Substitutions in a minibinder against a Nocardia SnoaL-like protein

A methionine on one of the target's strands lay beneath the first helix of the starting binder, in a hydrophobic patch bordered by polar loops and a helix. The target was a SnoaL-like domain-containing protein from Nocardia, and the minibinder had 70 residues. All structures and changes in binding described here were computed, and none was measured.

Target sequence: MTIPSNFQSNAELDDVELRRQIDKLVEALRAKDLEGVQRQYTTDVVSFDVEPPLQHVGIAAKLENWATVFLLFETVDYEIRDLTFTVGGDVAFGHAFARLHGTLKNGATTTGMWVRATFGMRKIDHTWLIAHDQVSVPFEFHSGKGVVDLEP

Starting binder: DLPKGNIGFLMPLVKHSMKATRARIRYLEENPGEAPDPAAAAREVVELKENLVRLRETYDYLDRRARELQ

Backbone model:
């Protein structure tokens, strides 16, 4: 009998699975697949977006936002950089930079915009799901403006 | 008819794209002697101006939707 040549801690296995779940979200966004997007979230997800309102509660609001994006965009590209997770049992939190860009159905080309992303994850029935997310840009106090041209 | 969902960061994304497009147009028009291929630069300016019109139309649509959703 041979002993397995590798094994991973629970935290390392969870980190791999969390990254896979984010990859599935990105794939769904690039495919403009609303059902694929829905599968990555809890039904009661709470989201904070760049613009008002103060919050969005529930997966239905999240799907309506992405449906608007998918209707306006011919191609969607979505990029995640510097994704990091901290895992504790059946909860985890993570952060990254995210960029949405693409071409619009009216023929326009966007340059994209980087945002800071924070994820609150829960493990439910052996699956890591997004229970909270936030995207933001820095606010420049003296100008009263969000800063939308920074890059990671 | 478009979905009734929120528009997320679409408005700032489109506005940023417009700003970047205007900046590129300005650079090309103000620095004609720096273009290695002036005819290609002129074609790029035409294309950028067309892109800016479409981005502006998109932004105006999103702005109306944002006001309607409030």
């Amino acid at each position: 009998m041979t002993i397995p040549s590798n094994f991973q801690s629970n935290a390392e296995l969870d980190d791999v699975e969390l990254r896979r779940q984010i990859d599935k979200l990105v794939e769904a966004l690039r495919a403009k697949d609303l059902e694929g997007v829905q599968r990555q979230y809890t039904t009661d997800v709470v989201s904070f977006d760049v613009e008002p309102p103060l919050q969005h509660v529930g997966i239905a609001a999240k799907l309506e936002n992405w449906a608007t994006v998918f209707l306006l965009f011919e191609t969607v590209d979505y990029e995640i950089r510097d994704l990091t997770f901290t895992v504790g049992g059946d909860v985890a939190f993570g952060h990254a930079f995210a960029r949405l860009h693409g071409t619009l159905k009216n023929g326009a080309t966007t340059t994209g915009m980087w945002v800071r992303a924070t994820f609150g994850m829960r493990k439910i029935d052996h699956t890591w799901l997004i229970a909270h997310d936030q995207v933001s840009v820095p606010f420049e106090f003296h100008s009263g403006k969000g800063v939308v041209d920074l890059e990671p | 008819d478009l979905p009734k969902g929120n528009i997320g960061f679409l408005m700032p994304l489109v506005k940023h794209s417009m700003k970047a497009t205007r900046a590129r147009i300005r650079y090309l028009e103000e620095n004609p002697g720096e273009a290695p291929d002036p005819a290609a630069a002129a074609r790029e300016v035409v294309e950028l101006k067309e892109n800016l019109v479409r981005l502006r139309e998109t932004y105006d649509y999103l702005d109306r939707r944002a006001r309607e959703l409030q």

The binder met the target through its N-terminal loop and two helices. Each step made a pair of substitutions in the running best and was compared with it. Residues marked "target" belong to the target, and all others to the binder.

Step 1 combined R54N and Y61F. In the second helix, R54 had lain along target N106, G107 and A108, hydrogen bonding to N106, while Y61 touched target L72. The pair was predicted to be neutral, and the starting design stayed. N54 kept the hydrogen bonds and F61 still reached target L72, suggesting that neither the arginine's charge nor the tyrosine's hydroxyl mattered much.

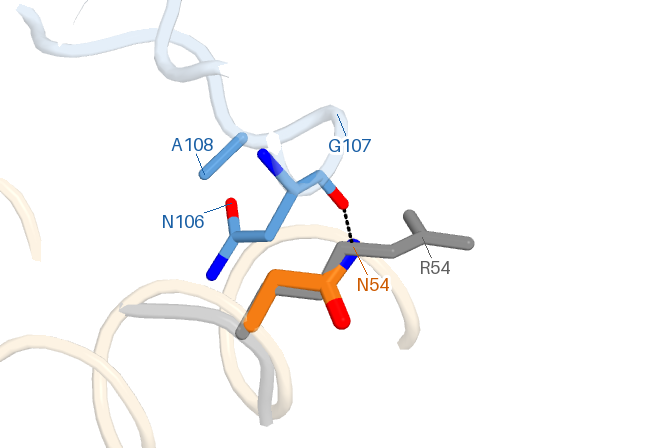
R54N beside target N106, G107 and A108, with the old side chain gray, the new one orange and target residues blue. Only one of the repeated predictions is pictured each time, with dashes for its possible hydrogen bonds; the discussion ignores those that don't recur across predictions.

Step 2 made H16L and A20Q in the first helix, where H16 had rested against target V148 and D149 and A20 only grazed target T111. This variant outperformed the start in silico and became the running best. L16 added contact with target M113, and Q20 hydrogen bonded to target T111. Leucine plausibly suited the greasy methionine, while glutamine could reach a polar partner that alanine could not. Either or both may have helped.

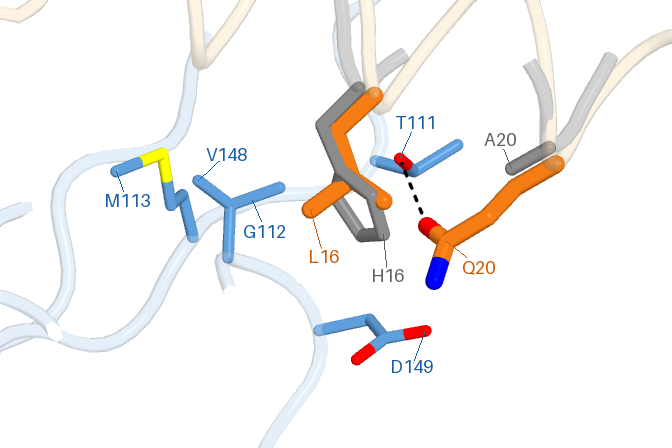
H16L and A20Q with target T111, M113, V148 and D149.

Step 3 tried N6W and P32A. N6, in the N-terminal loop, had hydrogen bonded to target H56 and N65, whereas P32 made no lasting contact. The substitutions were predicted to be deleterious and were dropped. W6 lay against target N65, T68 and V69 without those hydrogen bonds, and F9, P12 and L13 each lost hydrophobic contact. The large ring may have shifted the first helix.

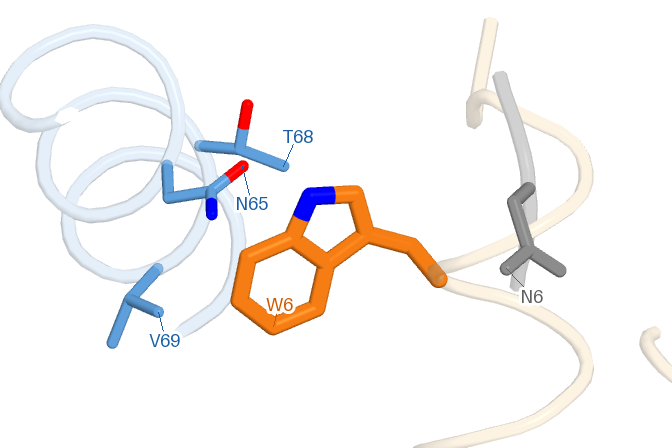
N6W near target N65, T68 and V69, with the old binder laid onto the new pose.

Step 4 paired K4L with Q20T. The loop residue K4 had brushed target E64, and Q20 had bonded to target T111. The design underperformed in silico and was set aside. L4 found no stable partner, and T20 touched target T111 without a hydrogen bond, perhaps because threonine was too short.

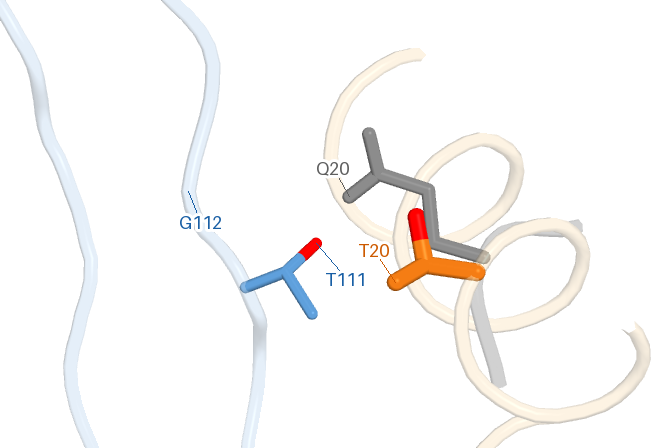
Q20T beside target T111 and G112.

Step 5 introduced F9M and L55N. F9 had sat among target V50, L100, M113 and V115, and L55, in the second helix, against target A108. The prediction was strongly deleterious, so neither was kept. M9 lost target V50, while N55 traded its nonpolar contact for a hydrogen bond to the backbone of target T109. A flexible chain may have filled the patch less well than a ring, though the polar N55 could also have been responsible.

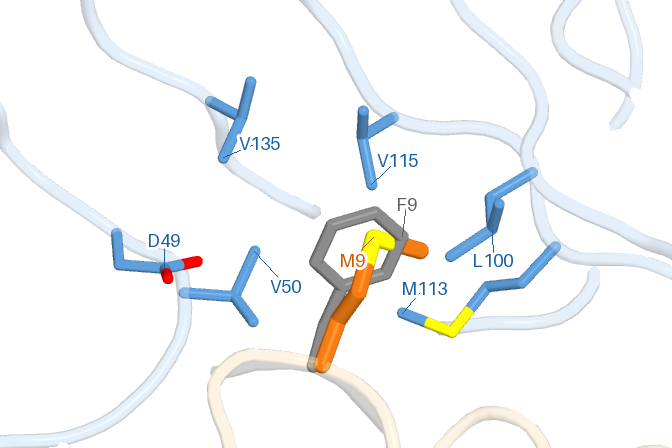
F9M among target V50, L100, M113 and V115.

Step 6 combined K4G and N6W, replacing the lysine near target E64 and the asparagine bonded to target H56 and N65. The pair outperformed the running best in silico and was carried forward. W6 now hydrogen bonded to target D49 and nestled against target E51, N65, W66 and V69. New backbone hydrogen bonds joined G5 to target T68 and G8 to target E51. Since the same tryptophan had fared differently in step 3, glycine may have let the loop bend to seat it, although the absence of P32A could also have mattered.

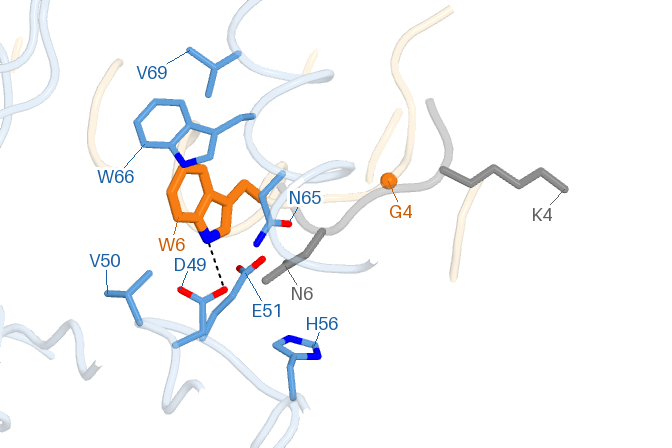
N6W and K4G, with target D49, E51, H56, N65, W66 and V69.

Step 7 made N51L and L55T in the second helix. Both old residues had touched target A108, and N51 also hydrogen bonded to the backbone of target T109. The variant underperformed by a wide margin in silico and was discarded. Its placement on the target was too uncertain to read contacts from. Leucine cannot make the asparagine's side-chain hydrogen bond, which offered one possible explanation.

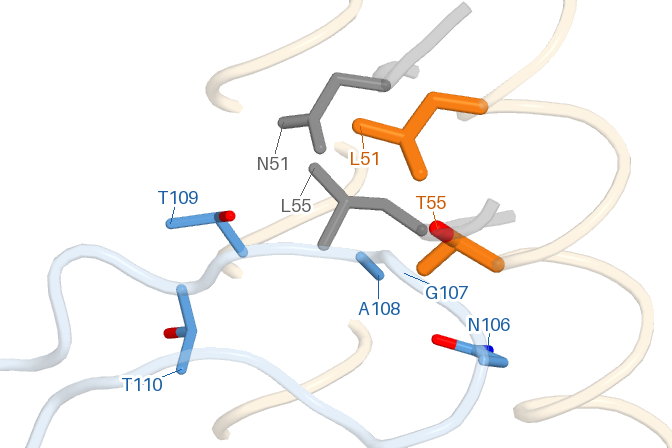
N51L and L55T beside the target loop from N106 to T110.

Step 8 tested G4R and L62Y. G4 had lightly touched target E64 and T68, and L62, in the second helix, had just reached target L72. Together they were predicted to be strongly deleterious and were not retained. Neither new side chain held a contact, and L2 and P3 came away from target L71. This fitted the idea that the loop benefited from glycine, without excluding harm from Y62.

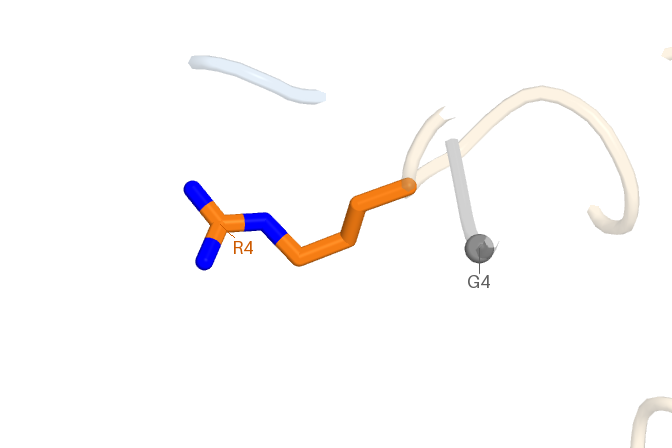
G4R, with the old binder laid onto the new pose and no target residue near enough to draw.

Step 9 brought in L16I and K19Y. L16 had contacted target M113 and D149, and its helix neighbor K19 formed a salt bridge with D149. In silico, the design fell far below the running best, which stayed. I16 touched target M113 and V148, but Y19 engaged nothing consistently. Losing the charge pair was a likely cost, and isoleucine, branched close to the backbone, may have suited the helix less well.

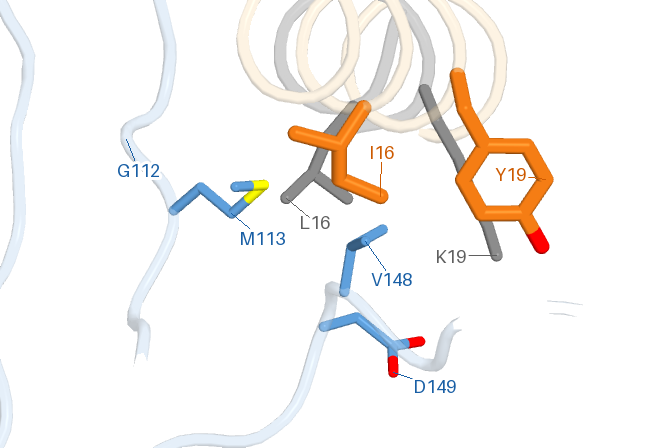
L16I and K19Y near target M113, V148 and D149.

Step 10 joined L16I to N51Q, altering the leucine on target M113 and the asparagine bonded to the backbone of target T109. This pair was predicted to be strongly deleterious and was dropped. No reliable binding arrangement emerged, so contacts could not explain the result. Even conservative swaps change branching or reach, and either might have mattered.

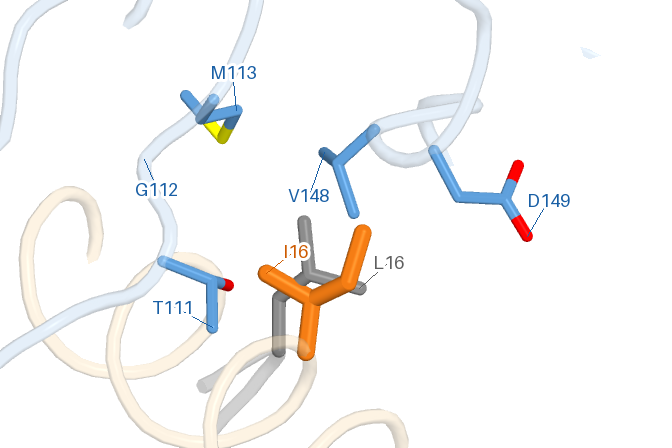
L16I with target T111, M113, V148 and D149.

Step 11 made G8S and E57I. G8, early in the first helix, had bonded through its backbone to target E51, while E57, in the second, skimmed target N106. The variant underperformed badly in silico and was not kept. S8 hydrogen bonded to target E51, I57 had no lasting partner, and L2 and P3 lost contacts on the target helix. The loop may have been displaced, but the contacts did not show why.

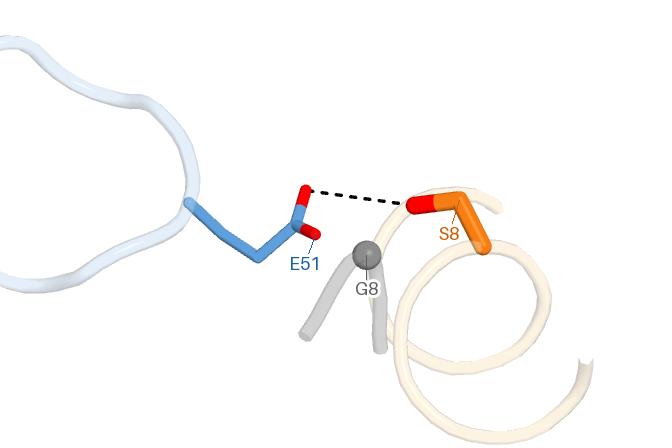
G8S beside target E51.

Step 12 combined W6Y and P12A. W6 had bonded to target D49 and lain against target E51, N65, W66 and V69, while P12 only grazed target M113 and V148. The pair was predicted to be beneficial and became the running best. Y6 kept a hydrogen bond to target D49 and contact with target N65 and W66. A12 settled against target M113, and F9 regained target L100. Tyrosine still offered a ring and a donor, and removing a proline may have steadied the helix, but their effects were not separated.

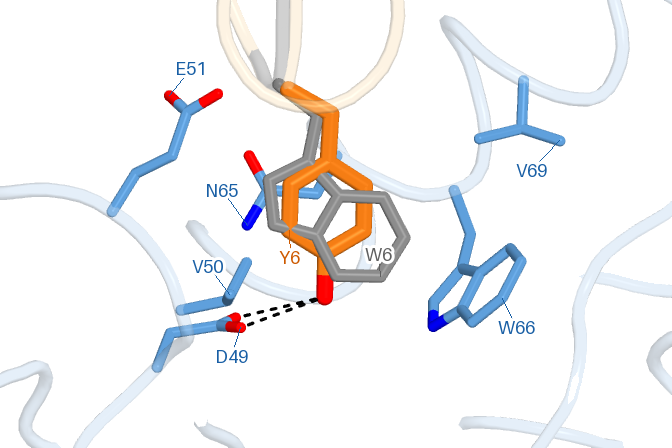
W6Y among target D49, E51, N65, W66 and V69.

Step 13 tried G8H and E57L, at the glycine bonded to target E51 and the glutamate on the fringe of target N106. The predicted effect was neutral, leaving the running best in place. H8 made only slight contact with target E51, and L57 made none that lasted. Both positions could evidently accept other side chains, so step 11 did not establish a need for glycine or glutamate.

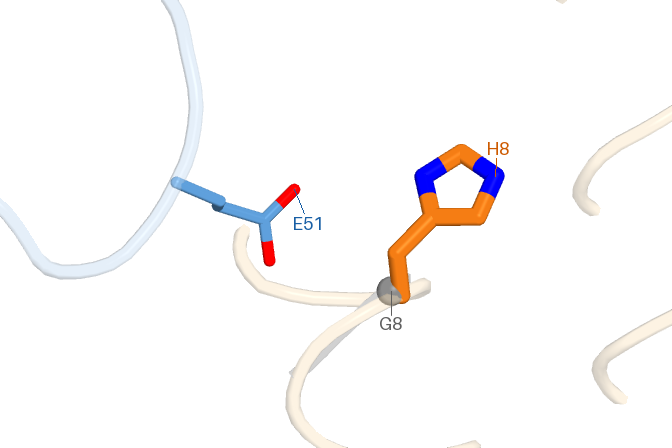
G8H beside target E51.

Step 14 paired R54A with L62W. R54 had stretched along target N106 to A108, and L62 now rested on target L72. The result underperformed in silico and was set aside. A54 kept its backbone hydrogen bond to target N106 but otherwise touched only target A108. W62 stayed on target L72, while L2 lost target T68 and L71. Alanine may have covered too little of the target loop, or tryptophan may have crowded the binder's N-terminus.

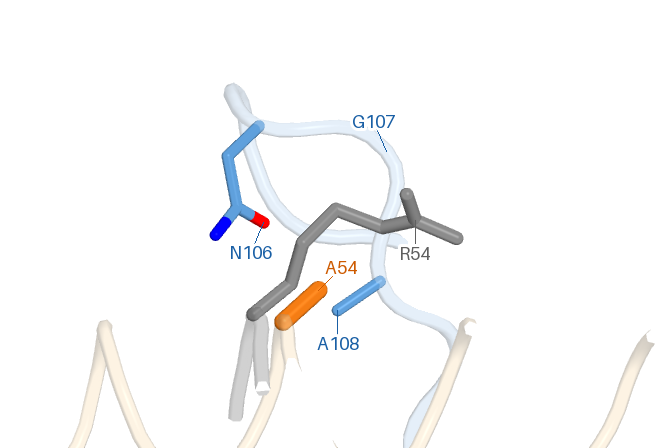
R54A beside target N106, G107 and A108.

Step 15 introduced G5A and L16M. G5 had bonded through its backbone to target T68, and L16 had spanned target M113, V148 and D149. These substitutions were predicted to be deleterious and were dropped. A5 kept the bond and added contact with target E64 and N65, but M16 and L13 both lost target M113, and F9 lost target V115. Gains at the rim apparently did not offset a looser hydrophobic center.

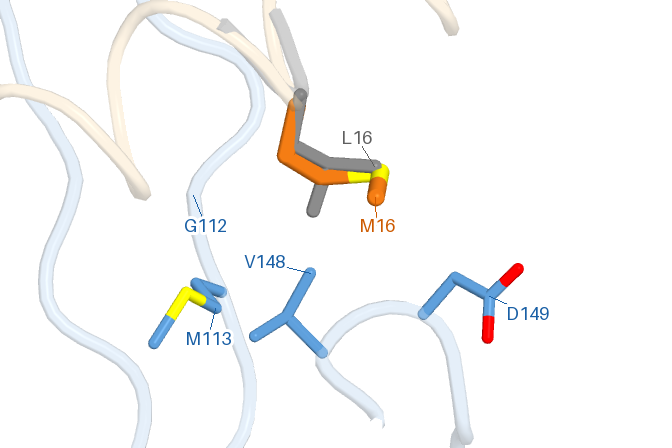
L16M near target M113, V148 and D149.

Step 16 made L10M and T21V in the first helix, where L10 had touched target V69 and L72 and T21 had scarcely reached target T111. The pair proved neutral in silico and was not adopted. M10 extended to target F73 and L100, while V21 remained peripheral. Wider contact alone did not improve predicted binding, perhaps because methionine's flexibility carried a cost.

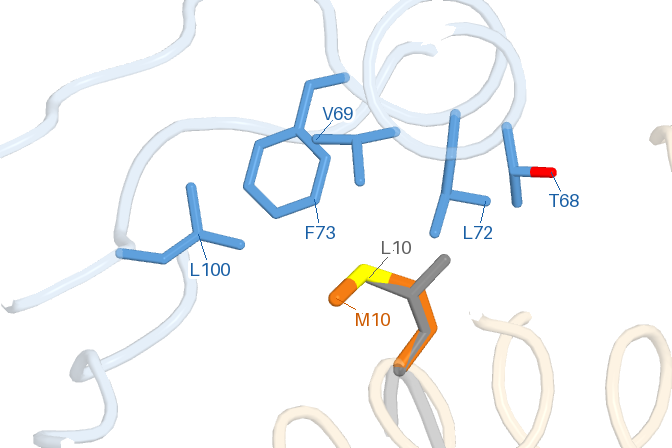
L10M among target V69, L72, F73 and L100.

Step 17 tested Y6R and L13M. Y6 had bonded to target D49 beside target N65 and W66, and L13 had lain on target L100, T110 and M113. The design underperformed the running best in silico and was discarded. R6 formed a salt bridge with target D49 but lost target W66. M13 reached target F73, yet F9, L10 and A12 each lost hydrophobic contact. The charge pair may have been a poor exchange for the ring, or M13 may have unsettled its neighbors.

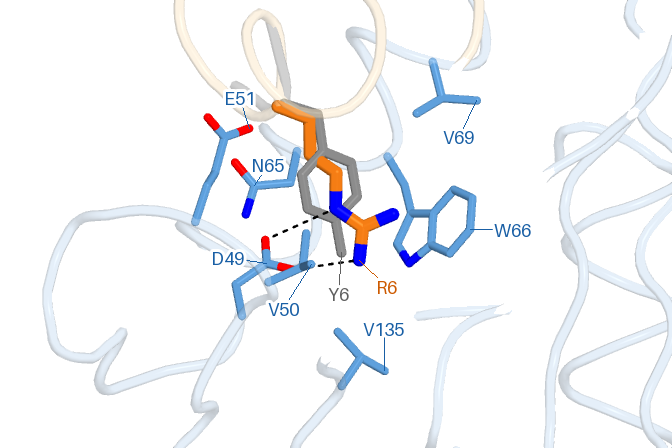
Y6R among target D49, E51, N65 and W66.

Step 18 combined G5Y and N51E, replacing the glycine bonded to target T68 and the asparagine bonded to the backbone of target T109. The pair was predicted to be strongly deleterious and was not kept. Both bonds persisted, and Y5 added one to target E64, but P3 lost target E64 and T68, and F9 lost target V115. Tyrosine may have distorted the loop, or a negative charge may have been unwelcome at position 51. The contacts did not account for the size of the drop.

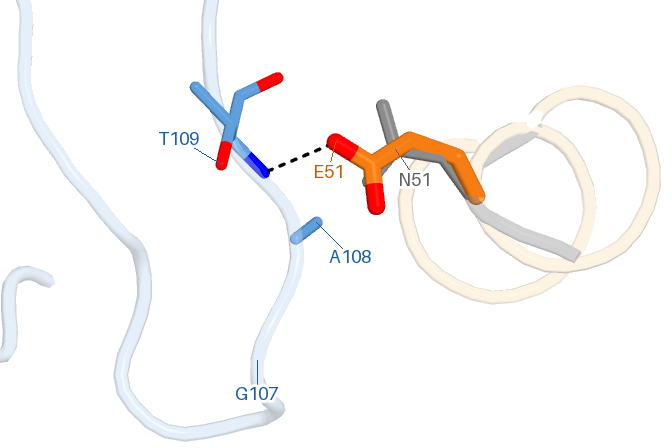
N51E beside target G107, A108 and T109.

The overall best was the design from step 12, carrying K4G, N6Y, P12A, H16L and A20Q. It far outperformed the start in silico, and its interface was predicted with confidence.

Final binder: DLPGGYIGFLMALVKLSMKQTRARIRYLEENPGEAPDPAAAAREVVELKENLVRLRETYDYLDRRARELQ

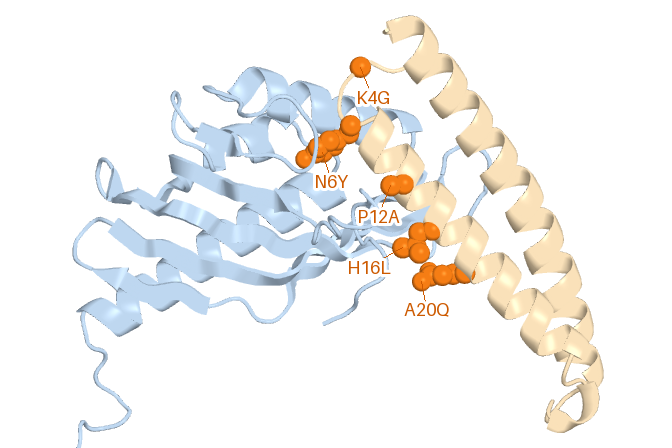
The final complex, with the target pale blue, the binder pale orange and side chains that differ from the start as orange spheres.

The predictions favored a hydrophobic face on the first helix, with F9, A12, L13 and L16 gathered around target M113 and L10 against target V69 and L72. Polar side chains bordered it, with S17 and Q20 bonding to target T111 and K19 pairing with target D149. In the N-terminal loop, they favored glycines at positions 4 and 5 and an aromatic hydrogen-bond donor at position 6, directed at target D49. On the second helix, they favored N51 against the backbone of target T109, L55 on target A108, and arginine or asparagine at position 54.

Because substitutions came in pairs, the warnings apply to combinations. The predictions disfavored designs that put bulky residues at positions 4 or 5, replaced L16 with isoleucine or methionine, gave up the F9 ring or the K19 charge, or altered N51 or L55. New contacts at the edge were not expected to help when the hydrophobic center loosened.